Target, a bacterial RidA family protein: MTEQLIGSEPFYSTTRRAGDTLYLSGFGPVDGDLNVVGVDIIEQTRFTMAAMCRALEADGGKPGQLVRVNVFLLNMEDRDGFNEAYMEFFEGPPMPTRRLIGAGDLYKGILVEIDGVAWLGE

Starting binder, an antibody Fv: VH: EVQLVESGGGLVRPGRSLRLSCTVSGFIFSYKAMSWVRQAPGKGLEWISFISVEKAGGTKEYAASVKGRFTISRDDSKNIAYLQMNSLKTEDTAVYYCTRFGLGFGPSGPTSGLDVWGQGTTVTVSS VL: DIQMTQSPSSLSASVGDRVTITCRTSQDIYIFLAWYQQKPGKAPKLLIFDADRLQTGVPSRFSGSGSGTVFTLTISSLQPEDFAAYYCQQFLSRHLTFGQGTRLEIK

Backbone model:
């Protein structure tokens, strides 16, 4: 994986493992050159979720091991579009637990930022 | 085993209607988006329609070439996707494929895009 | 719609050749690009997804690269069964547009 994630600064980890629990930093639709990718909530959510899941895989996790996600939307009117693209990443239950809230501002005016927690155990 | 089986193709006159069906099995249909792709004789692949999962609103999208004439739908309880084709034109003559769409981050592992295709059903629109 | 342009449109090559097919997009699609192979009379077959990941069962002589707006499909040593049509396709947007195709023919 060669693209740069939101939070590429040296101040925090993209992922961090504590026992069987993997914590993932916030991901957004920003490429390795810090350009926003995607013109709407669908495209930006596809980018963001894919980047987060690839970081999970790089740490030995599997996509089905997400147990929690936190979602931050720039505009709450994008909730339905976010849900549409988000659902594309899952094959069925169980779904991770989720918090979805509106944010006052997001880096570079991106429409969505998401972080998560994965359980890497049995 | 994941399977998609199209049906409903045939020979029709211009201006008439036809409904294609895509029967699916081997996966949880209600969690996957579906798409129709067609291929005219001797031509390339043309994406024509997309329907998202019903739980997320069932959003429908169409290529400009068919918008206003074709309607995609799904019945999750029956595991069937449909393409209603109205006001057919000779340029709609093609093999029509249904495909499933996903981004591959579920328990089955990473496969993204249009990973499973039916064998296609042929629609011929001719006088 | 996101426009997808393949080059070349057709290509003649011999068994054992290395071939490269390019796909250019009208906007940045990150890695949301797939390559498909289609043989006459058959449904398309997914070869590569996420720009560079091989689908299960696809021979390792196939590889993909690129991100953003320029992507390539490479066949490192062409085999007789590789003579087919090849299509790129983006899946960043709901409008899942394809390139116009590249026909790879035996020389």

The site is a helical surface bordered by loops. It mixes acidic residues (E43, E57, E84, E88, E91) and arginines (R46, R54) with nonpolar ones such as F47, M87, F89 and P93. Target residues carry no prefix, while H: and L: mark the binder's heavy and light chains, each numbered sequentially. Every structure, and every effect of a sequence change, is computed rather than measured. Each mutant is built on and compared with the working design, the best so far.

The first mutant combines H:P107Y and L:F32E, and predicted affinity decreases sharply. H:Y107 keeps the proline's contact with E91, reaches P94 and hydrogen-bonds to the G92 backbone. However, L:F32 lies against R46, F47 and A50, whereas the glutamate touches only A50. Losing this aromatic cover is a plausible cost, though the edits cannot be separated.

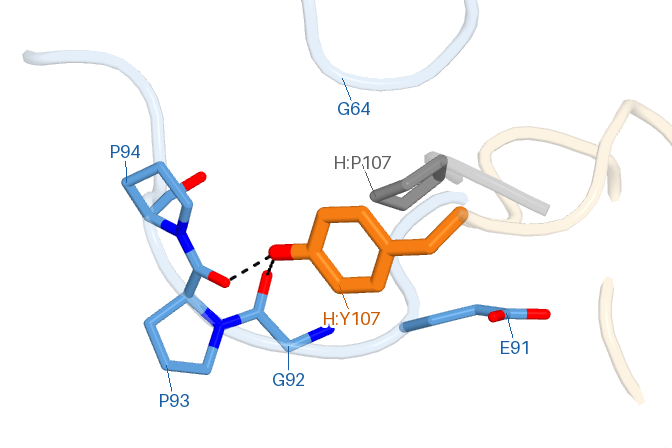
H:P107Y near target E91, G92 and P94, with the old side chain gray, the new one orange and target residues blue. These views use one predicted model apiece and draw its polar contacts as dashes; some don't hold up in repeat predictions, and the text doesn't count them.

L:S93I comes out behind in the prediction. Isoleucine still rests on E43, but the hydrogen bond from this position's backbone to R46 disappears, as do the bonds from H:S108 to E91. The branched side chain may shift CDR-L3 enough to spoil its approach to the arginine.

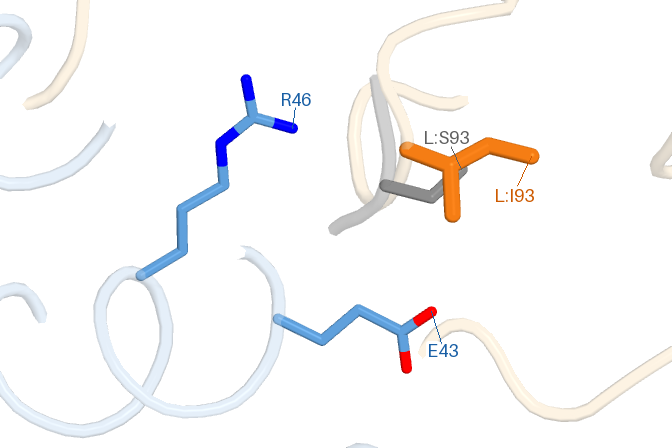
L:S93I with target E43 and R46.

The pair L:I31D and L:R94K is computed to be favorable. Where isoleucine merely leans on R54, aspartate forms a salt bridge with it and also hydrogen-bonds to the M1 backbone. L:K94 preserves the salt bridge to E84, although contact with I42 and the H:S108 bonds to E91 drop out. Matching the charge of R54 is the likeliest gain, but neither edit is tested alone. Both enter the working design.

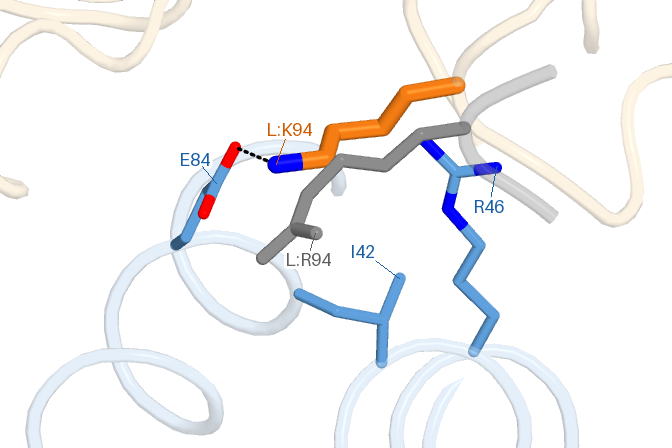
L:R94K with target I42, R46 and E84.

With L:F91Y, predicted affinity increases. Both residues bond to R46 through their backbone, the added hydroxyl finds no target partner, and L:D31 lets go of M1. The contacts do not explain the gain. The tyrosine is carried forward.

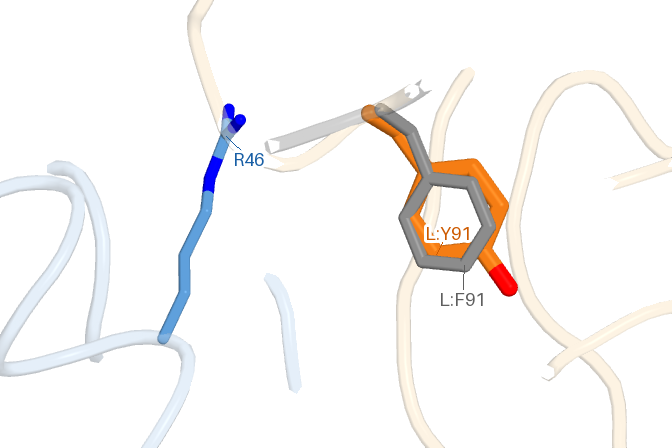
L:F91Y with target R46.

A mutant carrying H:P110L, L:F32L, L:D50M and L:L92F falls far behind in the prediction. L:L32 holds R46 but not F47 or A50. L:F92 spreads toward V37 and G38 and forfeits its backbone bond to R46. Methionine removes the salt bridge that L:D50 makes with R54 in the working design, although L:D52 picks one up, and H:L110 only grazes E57, against which the proline sits. Any of these losses could contribute.

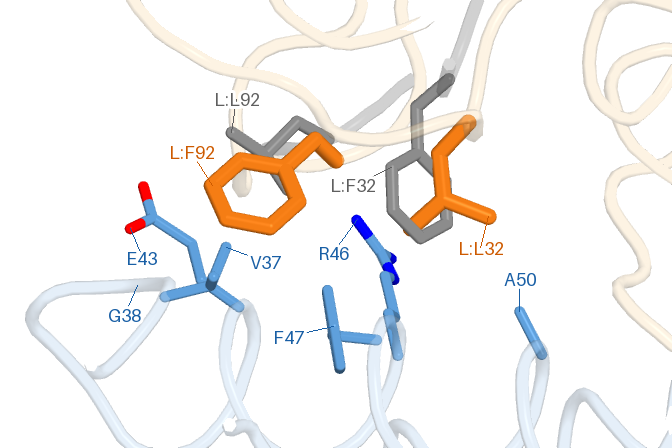
L:L92F and L:F32L with target V37, G38, E43, R46, F47 and A50.

Together, H:G104Q, L:F32L, L:S93N and L:K94R are computed to be strongly unfavorable. L:N93 keeps the backbone bond to R46 and adds a hydrogen bond to E43, L:R94 pairs with E84 as the lysine does, and H:Q104 makes little more contact than glycine. The clearest losses are at L:L32, which only brushes A50, and at H:K32, whose salt bridge to E91 breaks. Leucine again seems a poor substitute for the broad ring of L:F32.

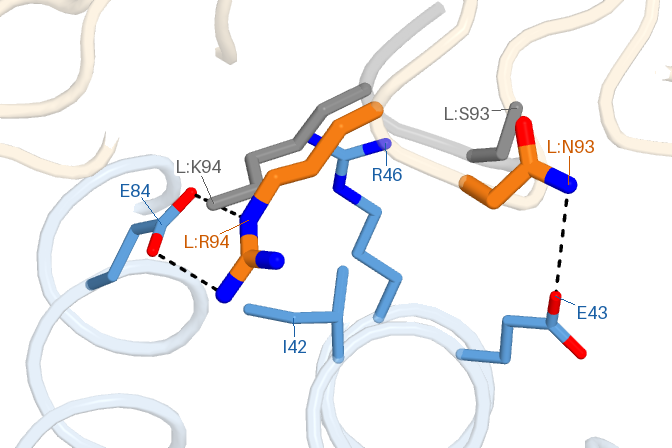
L:K94R and L:S93N with target I42, E43, R46 and E84.

Predicted affinity decreases steeply with H:G106L, H:P107L, L:D31E and L:D50T. L:E31 maintains the salt bridge to R54, but L:T50 loses its own and has no stable partner. In CDR-H3, H:L106 settles against E91 while position 107 moves from E91 to G64, and H:K32 loses its hydrogen bonds to the E88 and F90 backbone. Replacing a glycine and a proline may reshape the loop and unsettle its neighbors.

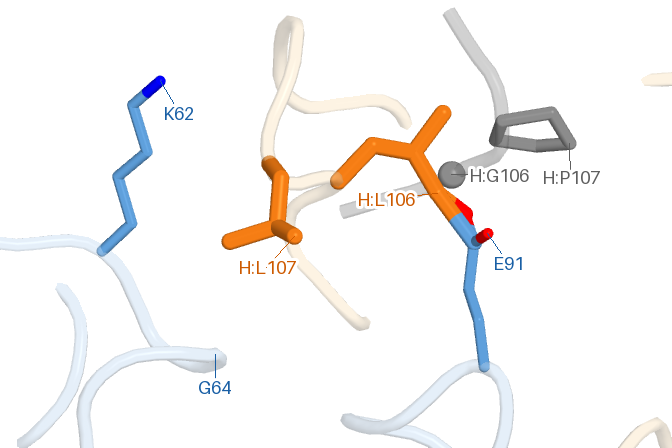
H:P107L and H:G106L with target K62, G64 and E91, the old binder laid onto the new pose.

The combination of H:V53F, H:P110S, L:L92N and L:S93W comes out far behind in the prediction. No reliable binding arrangement emerges, so the new contacts cannot be read. The original residues touch M87, E57 and E43 and supply backbone bonds to R46. Tryptophan may crowd CDR-L3, but that is conjecture.

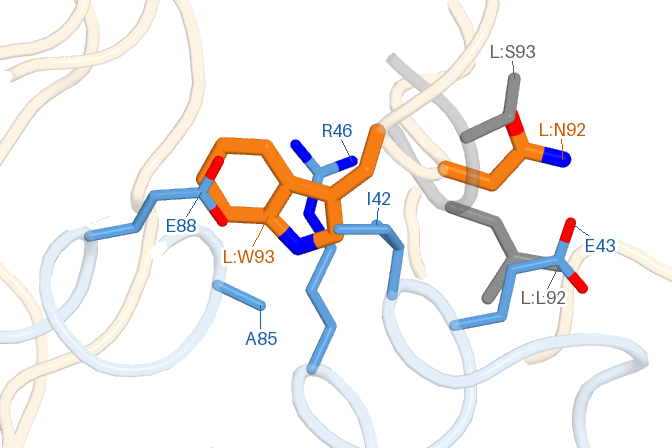
L:L92N and L:S93W near target E43, R46 and E88, the mutant laid onto the earlier design's pose.

H:V53P leaves predicted affinity essentially unchanged. Proline rests on M87 as valine does, while H:K55 gains contact with M87 and H:A56 leaves N83. Either compact nonpolar residue appears to serve, and the working design keeps valine.

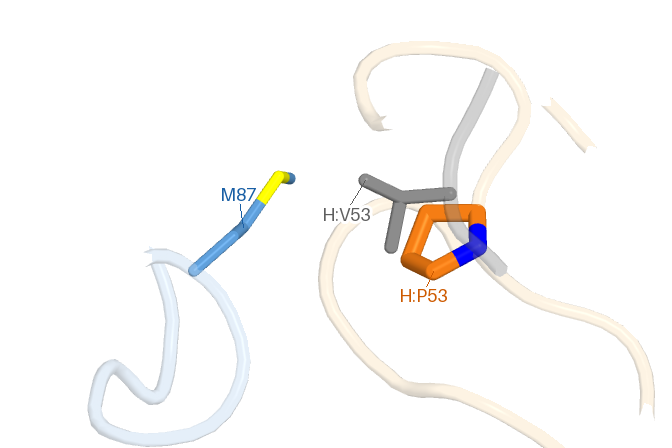
H:V53P with target M87.

H:F105Y is likewise neutral in the prediction and is not kept. Both rings lie against K62 and P63, and the hydroxyl adds no bond, which suggests that the ring makes the useful contact.

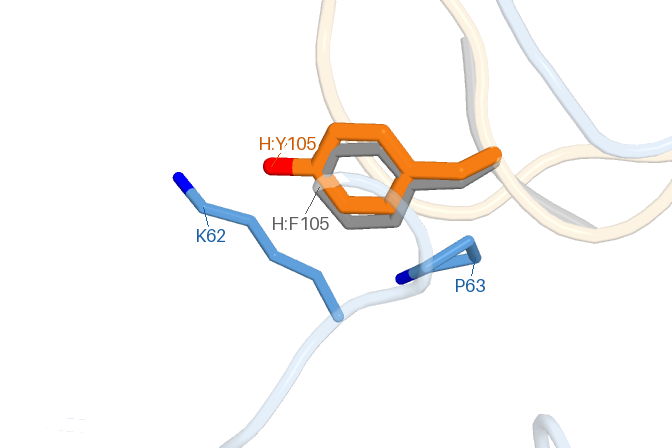
H:F105Y with target K62 and P63.

For H:I28S with H:P110A, predicted affinity decreases greatly. Serine gives up the isoleucine's contact with P93, and alanine scarcely reaches E57. H:F105 finds new neighbors in C53, L56 and L66, but H:K32 loses its bonds to the E88 and F90 backbone and H:R100 its salt bridge to E91. The added nonpolar contact apparently cannot make up for these losses.

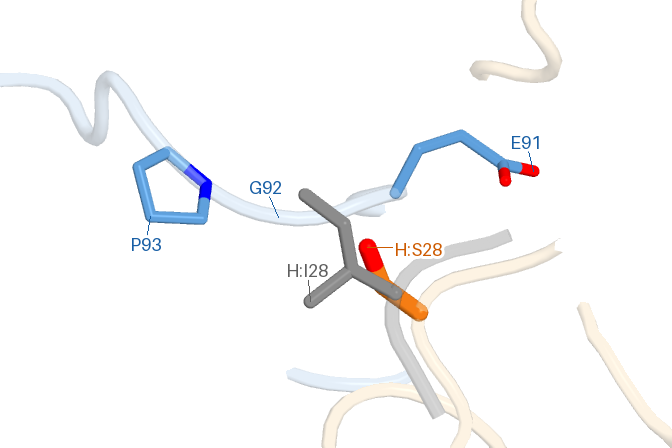
H:I28S with target E91, G92 and P93.

The set H:V53N, H:L103Y, H:P107A and L:D50E is computed to be highly unfavorable. H:N53 stays on M87 and adds a bond to the E84 backbone, and L:E50 still pairs with R54. H:Y103 retains the main-chain bond to E88 and contact with F89 but loses the leucine's contact with R46, while H:A107 comes away from E91. H:K32 again loses its bonds to the target backbone, so a disturbance spreading from CDR-H3 is a reasonable reading.

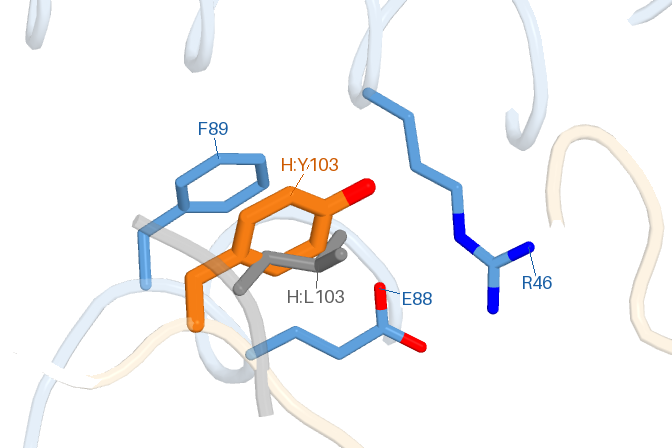
H:L103Y with target R46, E88 and F89.

A mutant with H:S52R, L:F32I, L:L92R and L:S93N ends up far behind in the prediction. Its placement on the target is too uncertain to yield contacts. The edits replace a small residue beside E84 and much of the surface around R46, where a new arginine might be repelled, but no single cause can be assigned.

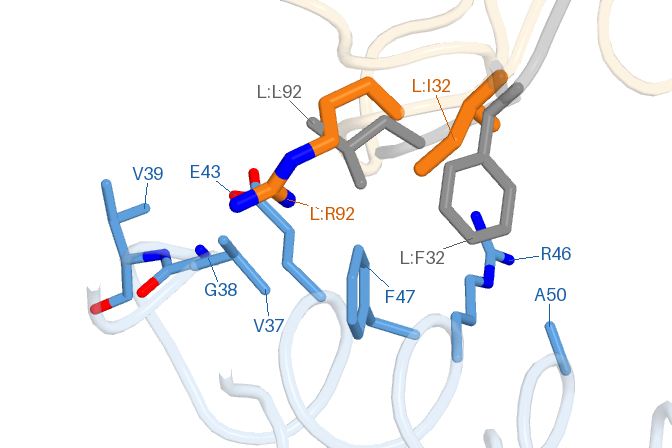
L:L92R and L:F32I near target E43, R46, F47 and A50, the mutant laid onto the earlier design's pose.

With H:Y31F, H:V53P, H:F105W and H:S108D, predicted affinity increases. H:F31 keeps the tyrosine's contacts with M87, E91, G92, P93 and M95 and adds F90. H:W105 extends from K62 and P63 to E57. H:P53, neutral on its own, stays on M87, and position 108 has no lasting contact before or after. Broader aromatic contact may account for the gain, which comes even though H:I28 leaves P93, but neither ring is isolated. All four edits are kept.

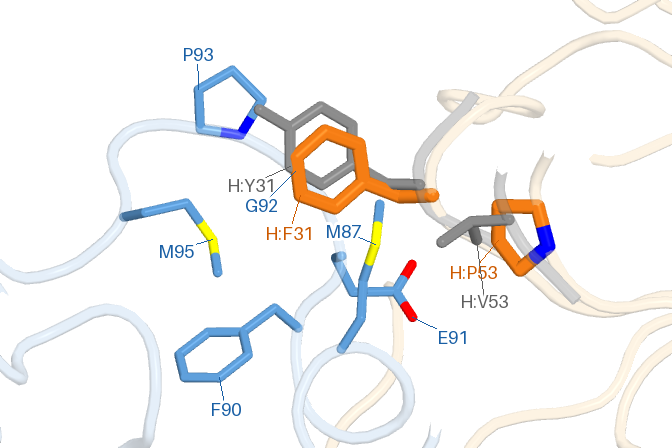
H:Y31F and H:V53P with target M87, F90, E91, G92, P93 and M95.

This mutant is the best design overall, far ahead of the start in the prediction and with a confidently modelled interface. It carries H:Y31F, H:V53P, H:F105W, H:S108D, L:I31D, L:F91Y and L:R94K.

Final sequence: VH: EVQLVESGGGLVRPGRSLRLSCTVSGFIFSFKAMSWVRQAPGKGLEWISFISPEKAGGTKEYAASVKGRFTISRDDSKNIAYLQMNSLKTEDTAVYYCTRFGLGWGPDGPTSGLDVWGQGTTVTVSS VL: DIQMTQSPSSLSASVGDRVTITCRTSQDIYDFLAWYQQKPGKAPKLLIFDADRLQTGVPSRFSGSGSGTVFTLTISSLQPEDFAAYYCQQYLSKHLTFGQGTRLEIK

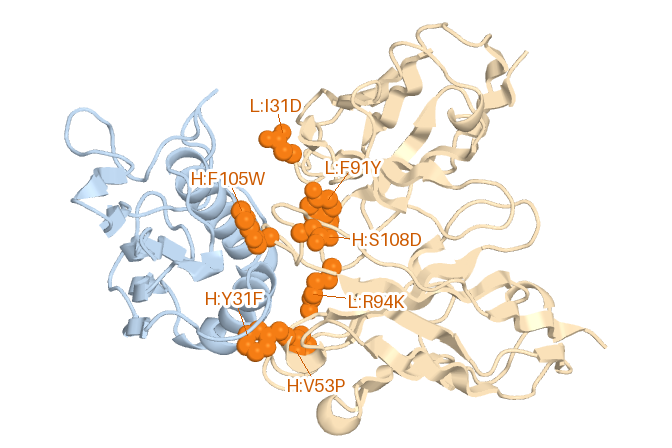
The whole final complex, with the target pale blue, the binder pale orange and side chains that differ from the start as orange spheres.

Against this target, the predictions favor a close fit around R46, with backbone hydrogen bonds from L:Y91, L:L92 and L:S93 and nonpolar cover from L:F32, H:F101 and H:L103. They favor aromatic rings at H:31, over M87 and the F90 to M95 loop, and at H:105, beside K62 and P63, with a compact nonpolar residue at H:53.

The favored charges complement the target's: L:K94 faces E84, H:K32 and H:R100 face E91, L:R53 faces E57, and L:D50 faces R54. Aspartate at L:31 arrives with a predicted gain, though its salt bridge to R54 does not persist in the final model. H:K32 and H:L103 also bond to the target backbone at E88.

The clearest thing to avoid is a branched side chain such as isoleucine at L:93, which is computed to be unfavorable by itself. Every mutant that replaces L:F32, L:D50, L:L92, H:P107 or H:P110 falls far behind, although always alongside other edits. The predictions therefore favor leaving those residues in place, and adding contact only where the bonds to R46 and to the E88 to E91 stretch survive.